The target was a DUF2019 domain-containing protein from Bacillales, possibly a single domain of it.

Target sequence: MKNDELIEEYVSLIIEQGKAFEDANDKLNNKLDSRAEKIFEKISKSNQLKKMIMYLNHENDYVKFAVASKVYSFEPELSKEALKKVADGDSLLKMVVEITLNEINN

Its binding site was a largely helical surface, met by a minibinder of 82 residues.

Starting binder: MKPTPKQAKRVLNMLFGPSGTIVRMVLFNQGILKPNPDEKPDEKIVKEVKIRLTKALLKKLKEQGNEEAYKEIQKELDKLEQ

Predicted structure:
Amino acid sequence: MKNDELIEEYVSLIIEQGKAFEDANDKLNNKLDSRAEKIFEKISKSNQLKKMIMYLNHENDYVKFAVASKVYSFEPELSKEALKKVADGDSLLKMVVEITLNEINN
Amino acid sequence: MKPTPKQAKRVLNMLFGPSGTIVRMVLFNQGILKPNPDEKPDEKIVKEVKIRLTKALLKKLKEQGNEEAYKEIQKELDKLEQ
């Protein structure tokens, strides 16, 4: 019960962070990043990382990107697939993701 | 998309990220970093990855003919290589 609340809080923060990035609100972006990282530490310490895998299919591209980054070490192929879907978009995030994919594809 | 110089700096800042997640993905993919979320990578190696990411952004900006953004990101590369 409470574990699902942590992941949903994380996802909510990432959605807000994506809006801050698009709005060029660097101060809010950094604040939300710090808050999201604190929630992620709780998710990790409570052994819930595998539950985040289903969020690789989330409709929000910033959620896909953030979750892919966090689960990459144990689900690299699923994470790459989610990143490829983000790269099909048409935003500044696309450029970030294209560069990332080029660096992690062999 | 053809970013302005300010937008290109935001792309670079996201590539570096305060959490360093992209740098960590690159290092893990290279076999340098283990899947331990608490492990701190060598700062010299992190800097090398940041230089590579900055050069990758410069390449994309050059392919776009985006001279203004390119000049801005080149300043960032110069700072990293000091």

The binder's first helix lay across target aromatics F21, Y62, F65 and Y72 and a hydrophobic stretch including L92, M95, V96 and I99. Its second helix shared that stretch and formed salt bridges with target E98 and E103. All structures and binding outcomes here were computed, and none was measured.

## Mutant 1: P3W, I22Q

Once P3W and I22Q were made, the binder was predicted to grip more loosely than the starting design, which remained the running best. Binder I22 had rested against target F65 and T100; glutamine gave up T100 and hydrogen-bonded to target S69. Binder W3 reached target L92, while binder Q7 and V11 lost touch with it. Either a polar group in a hydrophobic seat or crowding by tryptophan could have been responsible.

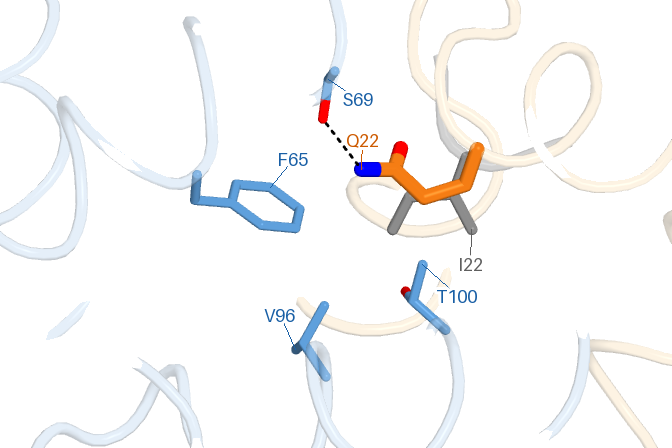
I22Q, with the old side chain in gray, the new one in orange, and target F65, S69, V96 and T100 in blue. In every panel, a dashed line is a polar contact in that particular model; the description keeps to bonds found in a majority of the models.

## Mutant 2: M1T, S19R, M25W

For M1T, S19R and M25W, the computed verdict was an equivalent binder. The tryptophan extended methionine's contacts to target A68, L83, T100 and I104, and the arginine formed salt bridges with target D33 and E37. However, it also approached positively charged target K70, and binder T1 largely let go of target S91 and L92. Gains and losses may have cancelled, and nothing was kept.

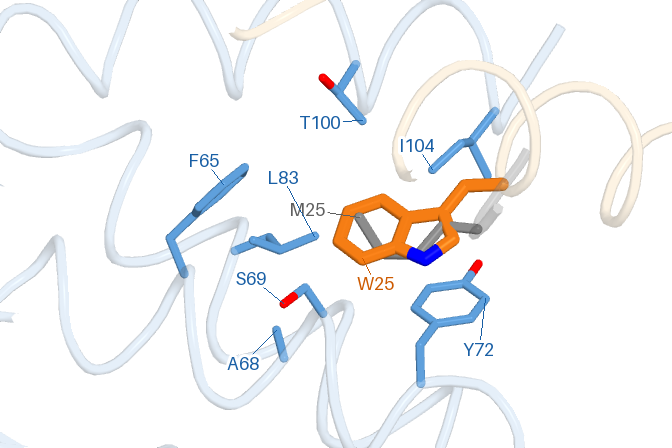
M25W among target A68, S69, Y72, L83, T100 and I104.

## Mutant 3: F28Y

The prediction was that F28Y left binding essentially unchanged. Both rings lay against target Y72 and S73, and the added hydroxyl found no new partner. Phenylalanine stayed.

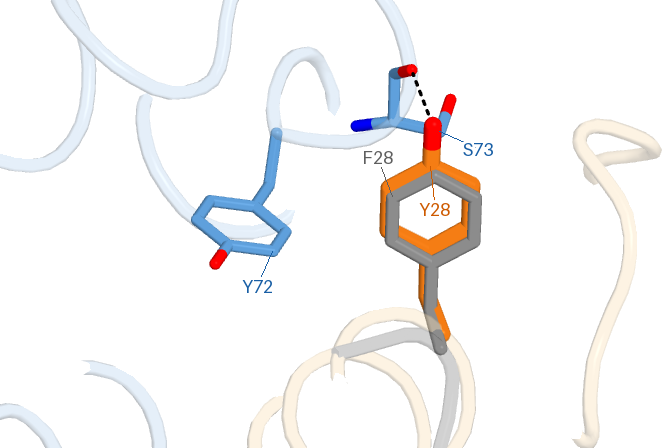
F28Y beside target Y72 and S73.

## Mutant 4: P37F

Under P37F, modelled affinity held steady. This binder loop proline had only grazed target S44, whereas phenylalanine reached target F40 and K70. The extra contact brought no evident benefit, so it was not adopted.

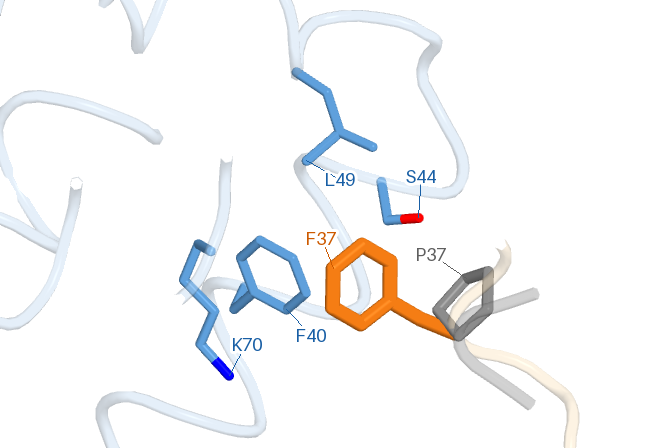
P37F near target F40, S44, L49 and K70.

## Mutant 5: Q7E, M14F

With Q7E and M14F in its first helix, the binder was expected to hold the target more tightly, and this mutant became the running best. Binder F14 occupied methionine's pocket among target F21, Y62, F65, L93 and V96, while binder E7 still touched target L92. A rigid ring plausibly suited that aromatic pocket better, but the partners were unchanged and neither substitution was tested alone.

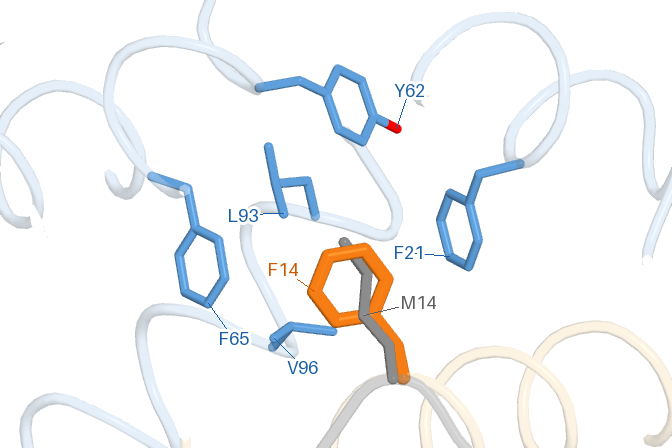
M14F among target F21, Y62, F65, L93 and V96.

## Mutant 6: R10K, A56E

The R10K and A56E mutant was predicted to be an impaired binder and was dropped. Binder K10 preserved arginine's hydrogen bond to the target F21 backbone but lost target A24. On the second helix, binder E56 stayed against target I99 and hydrogen-bonded to target N102, yet sat close to target E103. Repulsion between these glutamates may have outweighed the new bond.

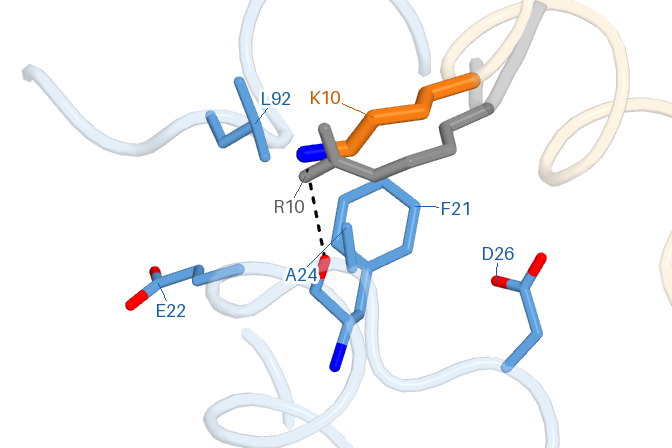
R10K near target F21, E22, A24 and D26.

## Mutant 7: P3L, T21S, V26R

The calculations suggested that P3L, T21S and V26R together weakened binding, so none was retained. Binder L3 kept target M95, and binder S21, like threonine, made only glancing contact. Arginine replaced a barely engaged valine and hydrogen-bonded to the target backbone at I104 and N106. Elsewhere, binder V11, S19 and F28 lost target M95, E37 and Y72 respectively, suggesting that local gains came with a poorer overall fit.

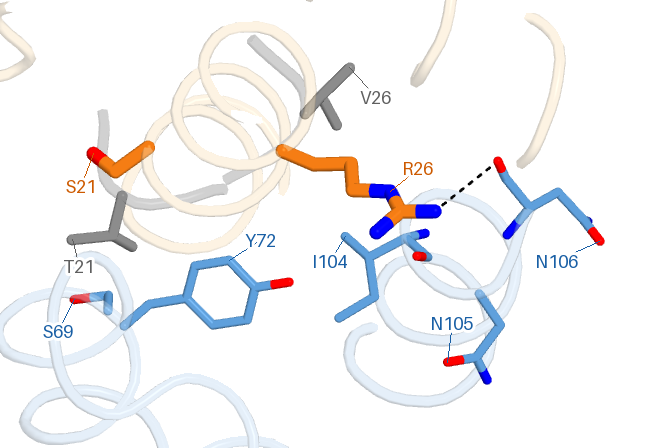
V26R and T21S near target S69, Y72, I104 and N106, with the old binder superimposed on the new pose.

## Mutant 8: P18N, T21N, N36S

Under P18N, T21N and N36S, predicted affinity went up, and all three entered the running best. Where threonine had skimmed the surface, binder N21 settled against target S69 and K70, hydrogen-bonding to the lysine. Binder N18 touched target D33 less than proline had, and loop position 36 had no lasting contact either way. The new bond may have helped, as may removing a helical proline.

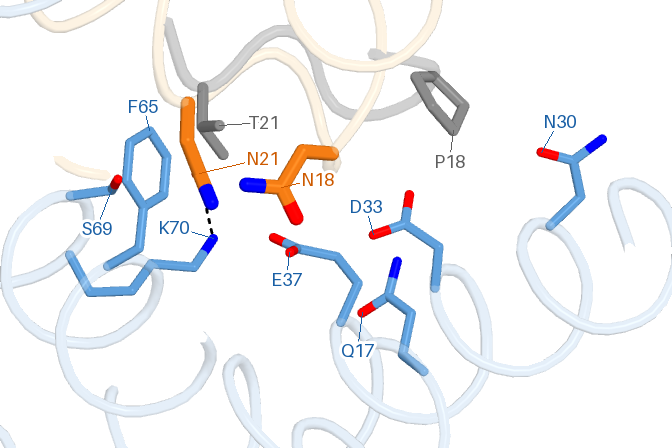
T21N and P18N near target D33, F65, S69 and K70.

## Mutant 9: P37G

After P37G, the modelled grip was about as tight as that of the running best, which kept its proline. Glycine lost the faint contact with target S44. Meanwhile, binder N18 gained hydrogen bonds to target D33 and K70 as binder N21 lost its bond to that lysine, apparently an even exchange.

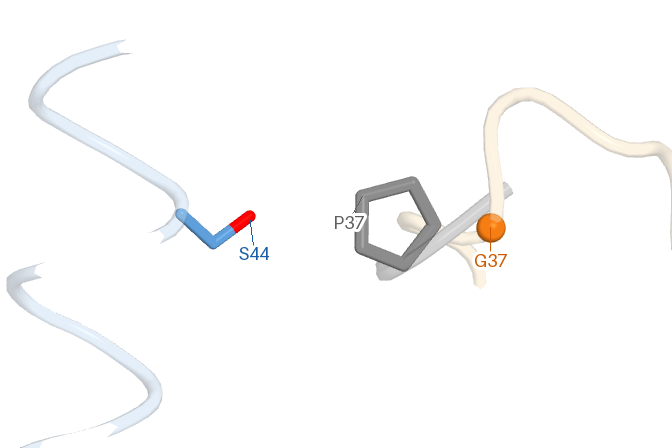
P37G near target S44.

## Mutant 10: M1H, F14W, P35E

For M1H, F14W and P35E, the computed verdict was a poorer binder, and the set was discarded. Histidine abandoned methionine's contacts with target D90, S91 and L92. Binder W14 gained target Q17 but lost target L93, perhaps being too bulky to sit as phenylalanine had. Either change could have outweighed the new backbone hydrogen bond from binder E35 to target S73.

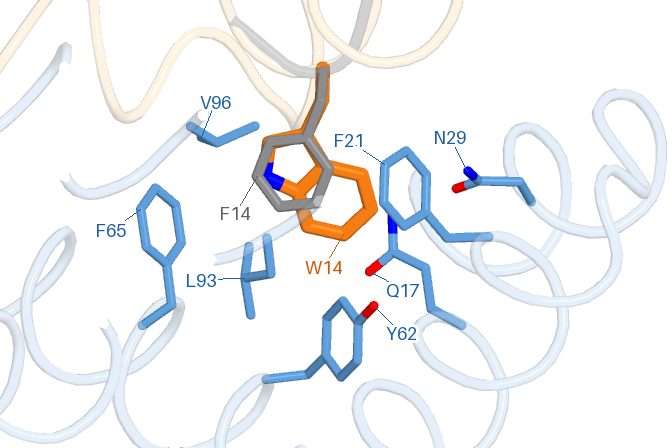
F14W among target Q17, F21, Y62, F65, L93 and V96.

## Mutant 11: K60M

By the estimate, K60M made little difference to binding, and lysine stayed. Methionine remained against target M95 and I99 but could not form the salt bridge to target E98. That bridge therefore seemed dispensable, at least with the hydrophobic contact preserved.

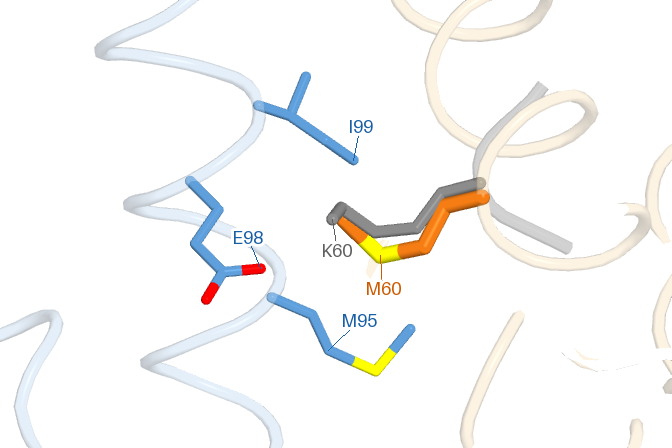
K60M beside target M95, E98 and I99.

## Mutant 12: G17L

Under G17L, computed affinity rose, giving a new running best. Glycine had made no consistent contact, whereas leucine leaned against target D33. Nearby, binder F14 gained target Q17 and N29, although binder S19 lost its contacts. This lone substitution earned the credit, plausibly by covering more surface and steadying the first helix, since leucine favors helices far more than glycine does.

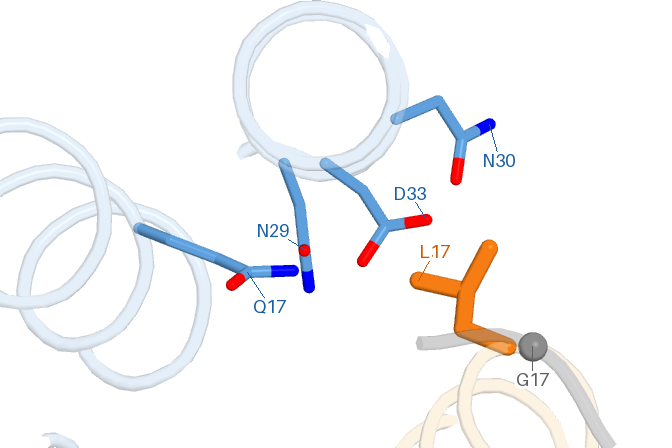
G17L near target Q17, N29, N30 and D33.

## Mutant 13: P3L, M25V, L57E

Once P3L, M25V and L57E were introduced, the predicted grip loosened, and the running best stood. Binder L3 added target L92, but the shorter V25 no longer reached target S69. Binder E57 lost target M95 and placed a charge against hydrophobic target I99. Reduced reach and a poorly accommodated charge were both plausible causes.

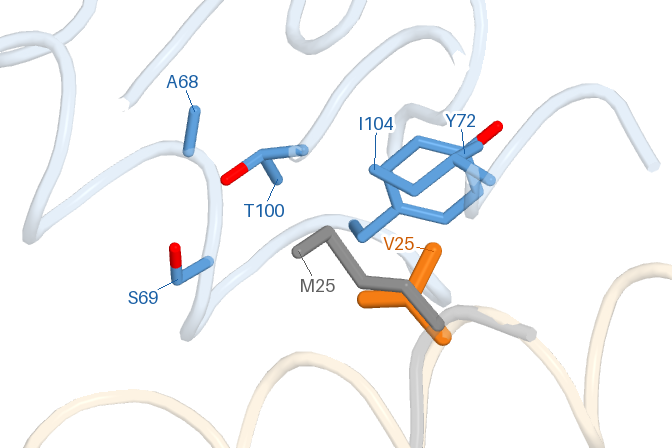
M25V among target S69, Y72 and I104.

## Mutant 14: R10Q, I22Y, R52H

The R10Q, I22Y and R52H mutant was computed to be a severely impaired binder and was set aside. Binder Q10 retained arginine's contacts with target F21 and A24. The larger Y22 shifted from target T100 toward I104, and binder H52 replaced a salt bridge to target E103 with a hydrogen bond. Lost positive charge and a misfitting ring may have compounded each other, though the contacts did not fully explain so large a drop.

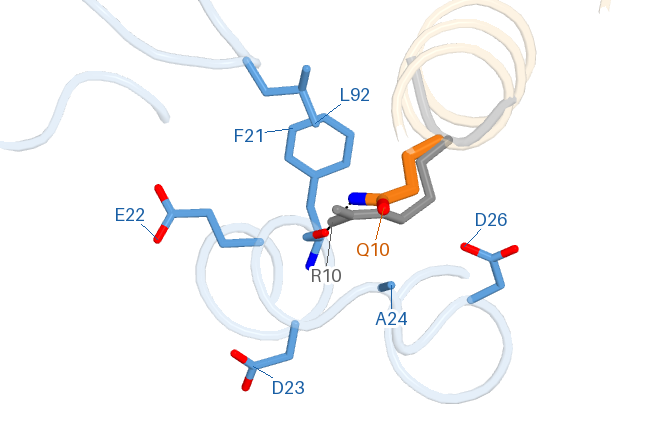
R10Q near target F21, E22, D23, A24, D26 and L92.

## Mutant 15: L57Q

The prediction for L57Q was that binding stayed much the same, and leucine was kept. Glutamine held target I99 but lost target M95, just as glutamate had. That loss alone was thus unlikely to explain mutant 13, leaving glutamate's charge or the accompanying substitutions as suspects.

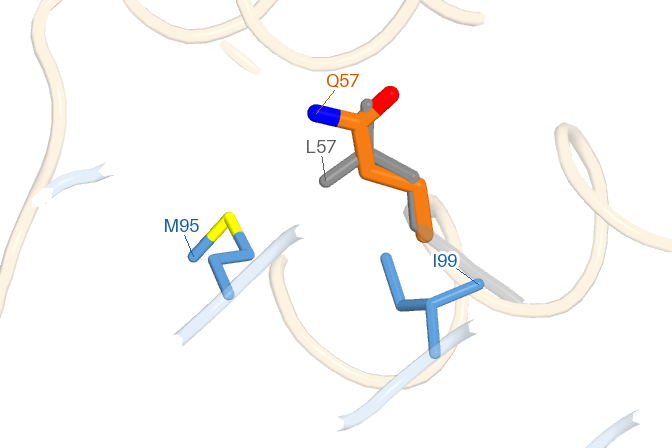
L57Q beside target M95 and I99.

## Mutant 16: F14L, M25Q

Under F14L and M25Q, modelled affinity went down, and neither was carried forward. Binder L14 lost target Q17, N29, Y62 and L93, while binder Q25 left target S69, Y72 and I104 for S73. New hydrogen bonds elsewhere along the helix apparently could not replace the hydrophobic packing.

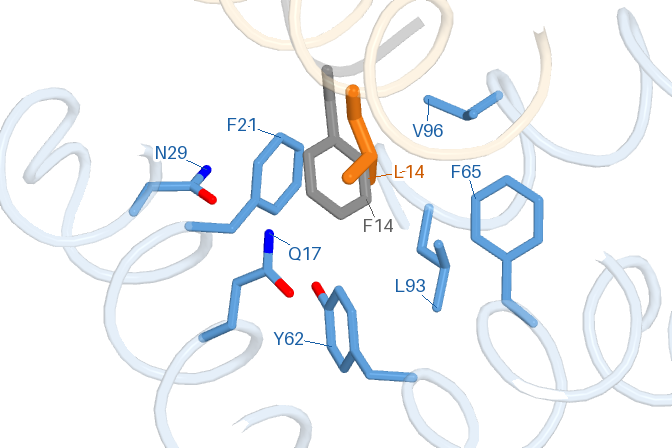
F14L among target Q17, F21, N29, Y62, F65, L93 and V96.

## The resulting design

The best design overall was mutant 12, carrying Q7E, M14F, G17L, P18N, T21N and N36S. It was predicted to bind far better than the start, with a confidently modelled interface.

Final binder: MKPTPKEAKRVLNFLFLNSGNIVRMVLFNQGILKPSPDEKPDEKIVKEVKIRLTKALLKKLKEQGNEEAYKEIQKELDKLEQ

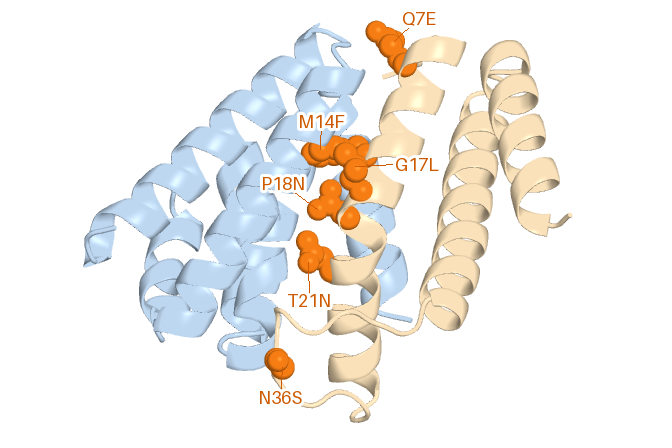
The final complex, with the target in pale blue, the binder in pale orange and the substituted side chains as orange spheres.

## What the target favored

The predictions favored a first helix with well-fitted hydrophobic side chains: binder F14 in the aromatic pocket, V11 and L15 against target V96, I22 against target T100, and M25 and F28 around target Y72. Leucine at binder position 17 was the only individually demonstrated gain. Asparagines at binder 18 and 21 were favored as part of a group, the latter bonding to target K70. Binder R10 and R52 were best left as arginines, facing the target's F21 backbone and E103. Binder positions 37, 57 and 60 tolerated the single substitutions tried.

The choices to avoid were less certain, because each came with other substitutions. On the binder, they included leucine or tryptophan at 14, glutamine or tyrosine at 22, short or polar side chains at 25, arginine at 26, and acids at 56 or 57. Extra hydrogen bonds did not improve predicted binding when hydrophobic packing was lost along the way.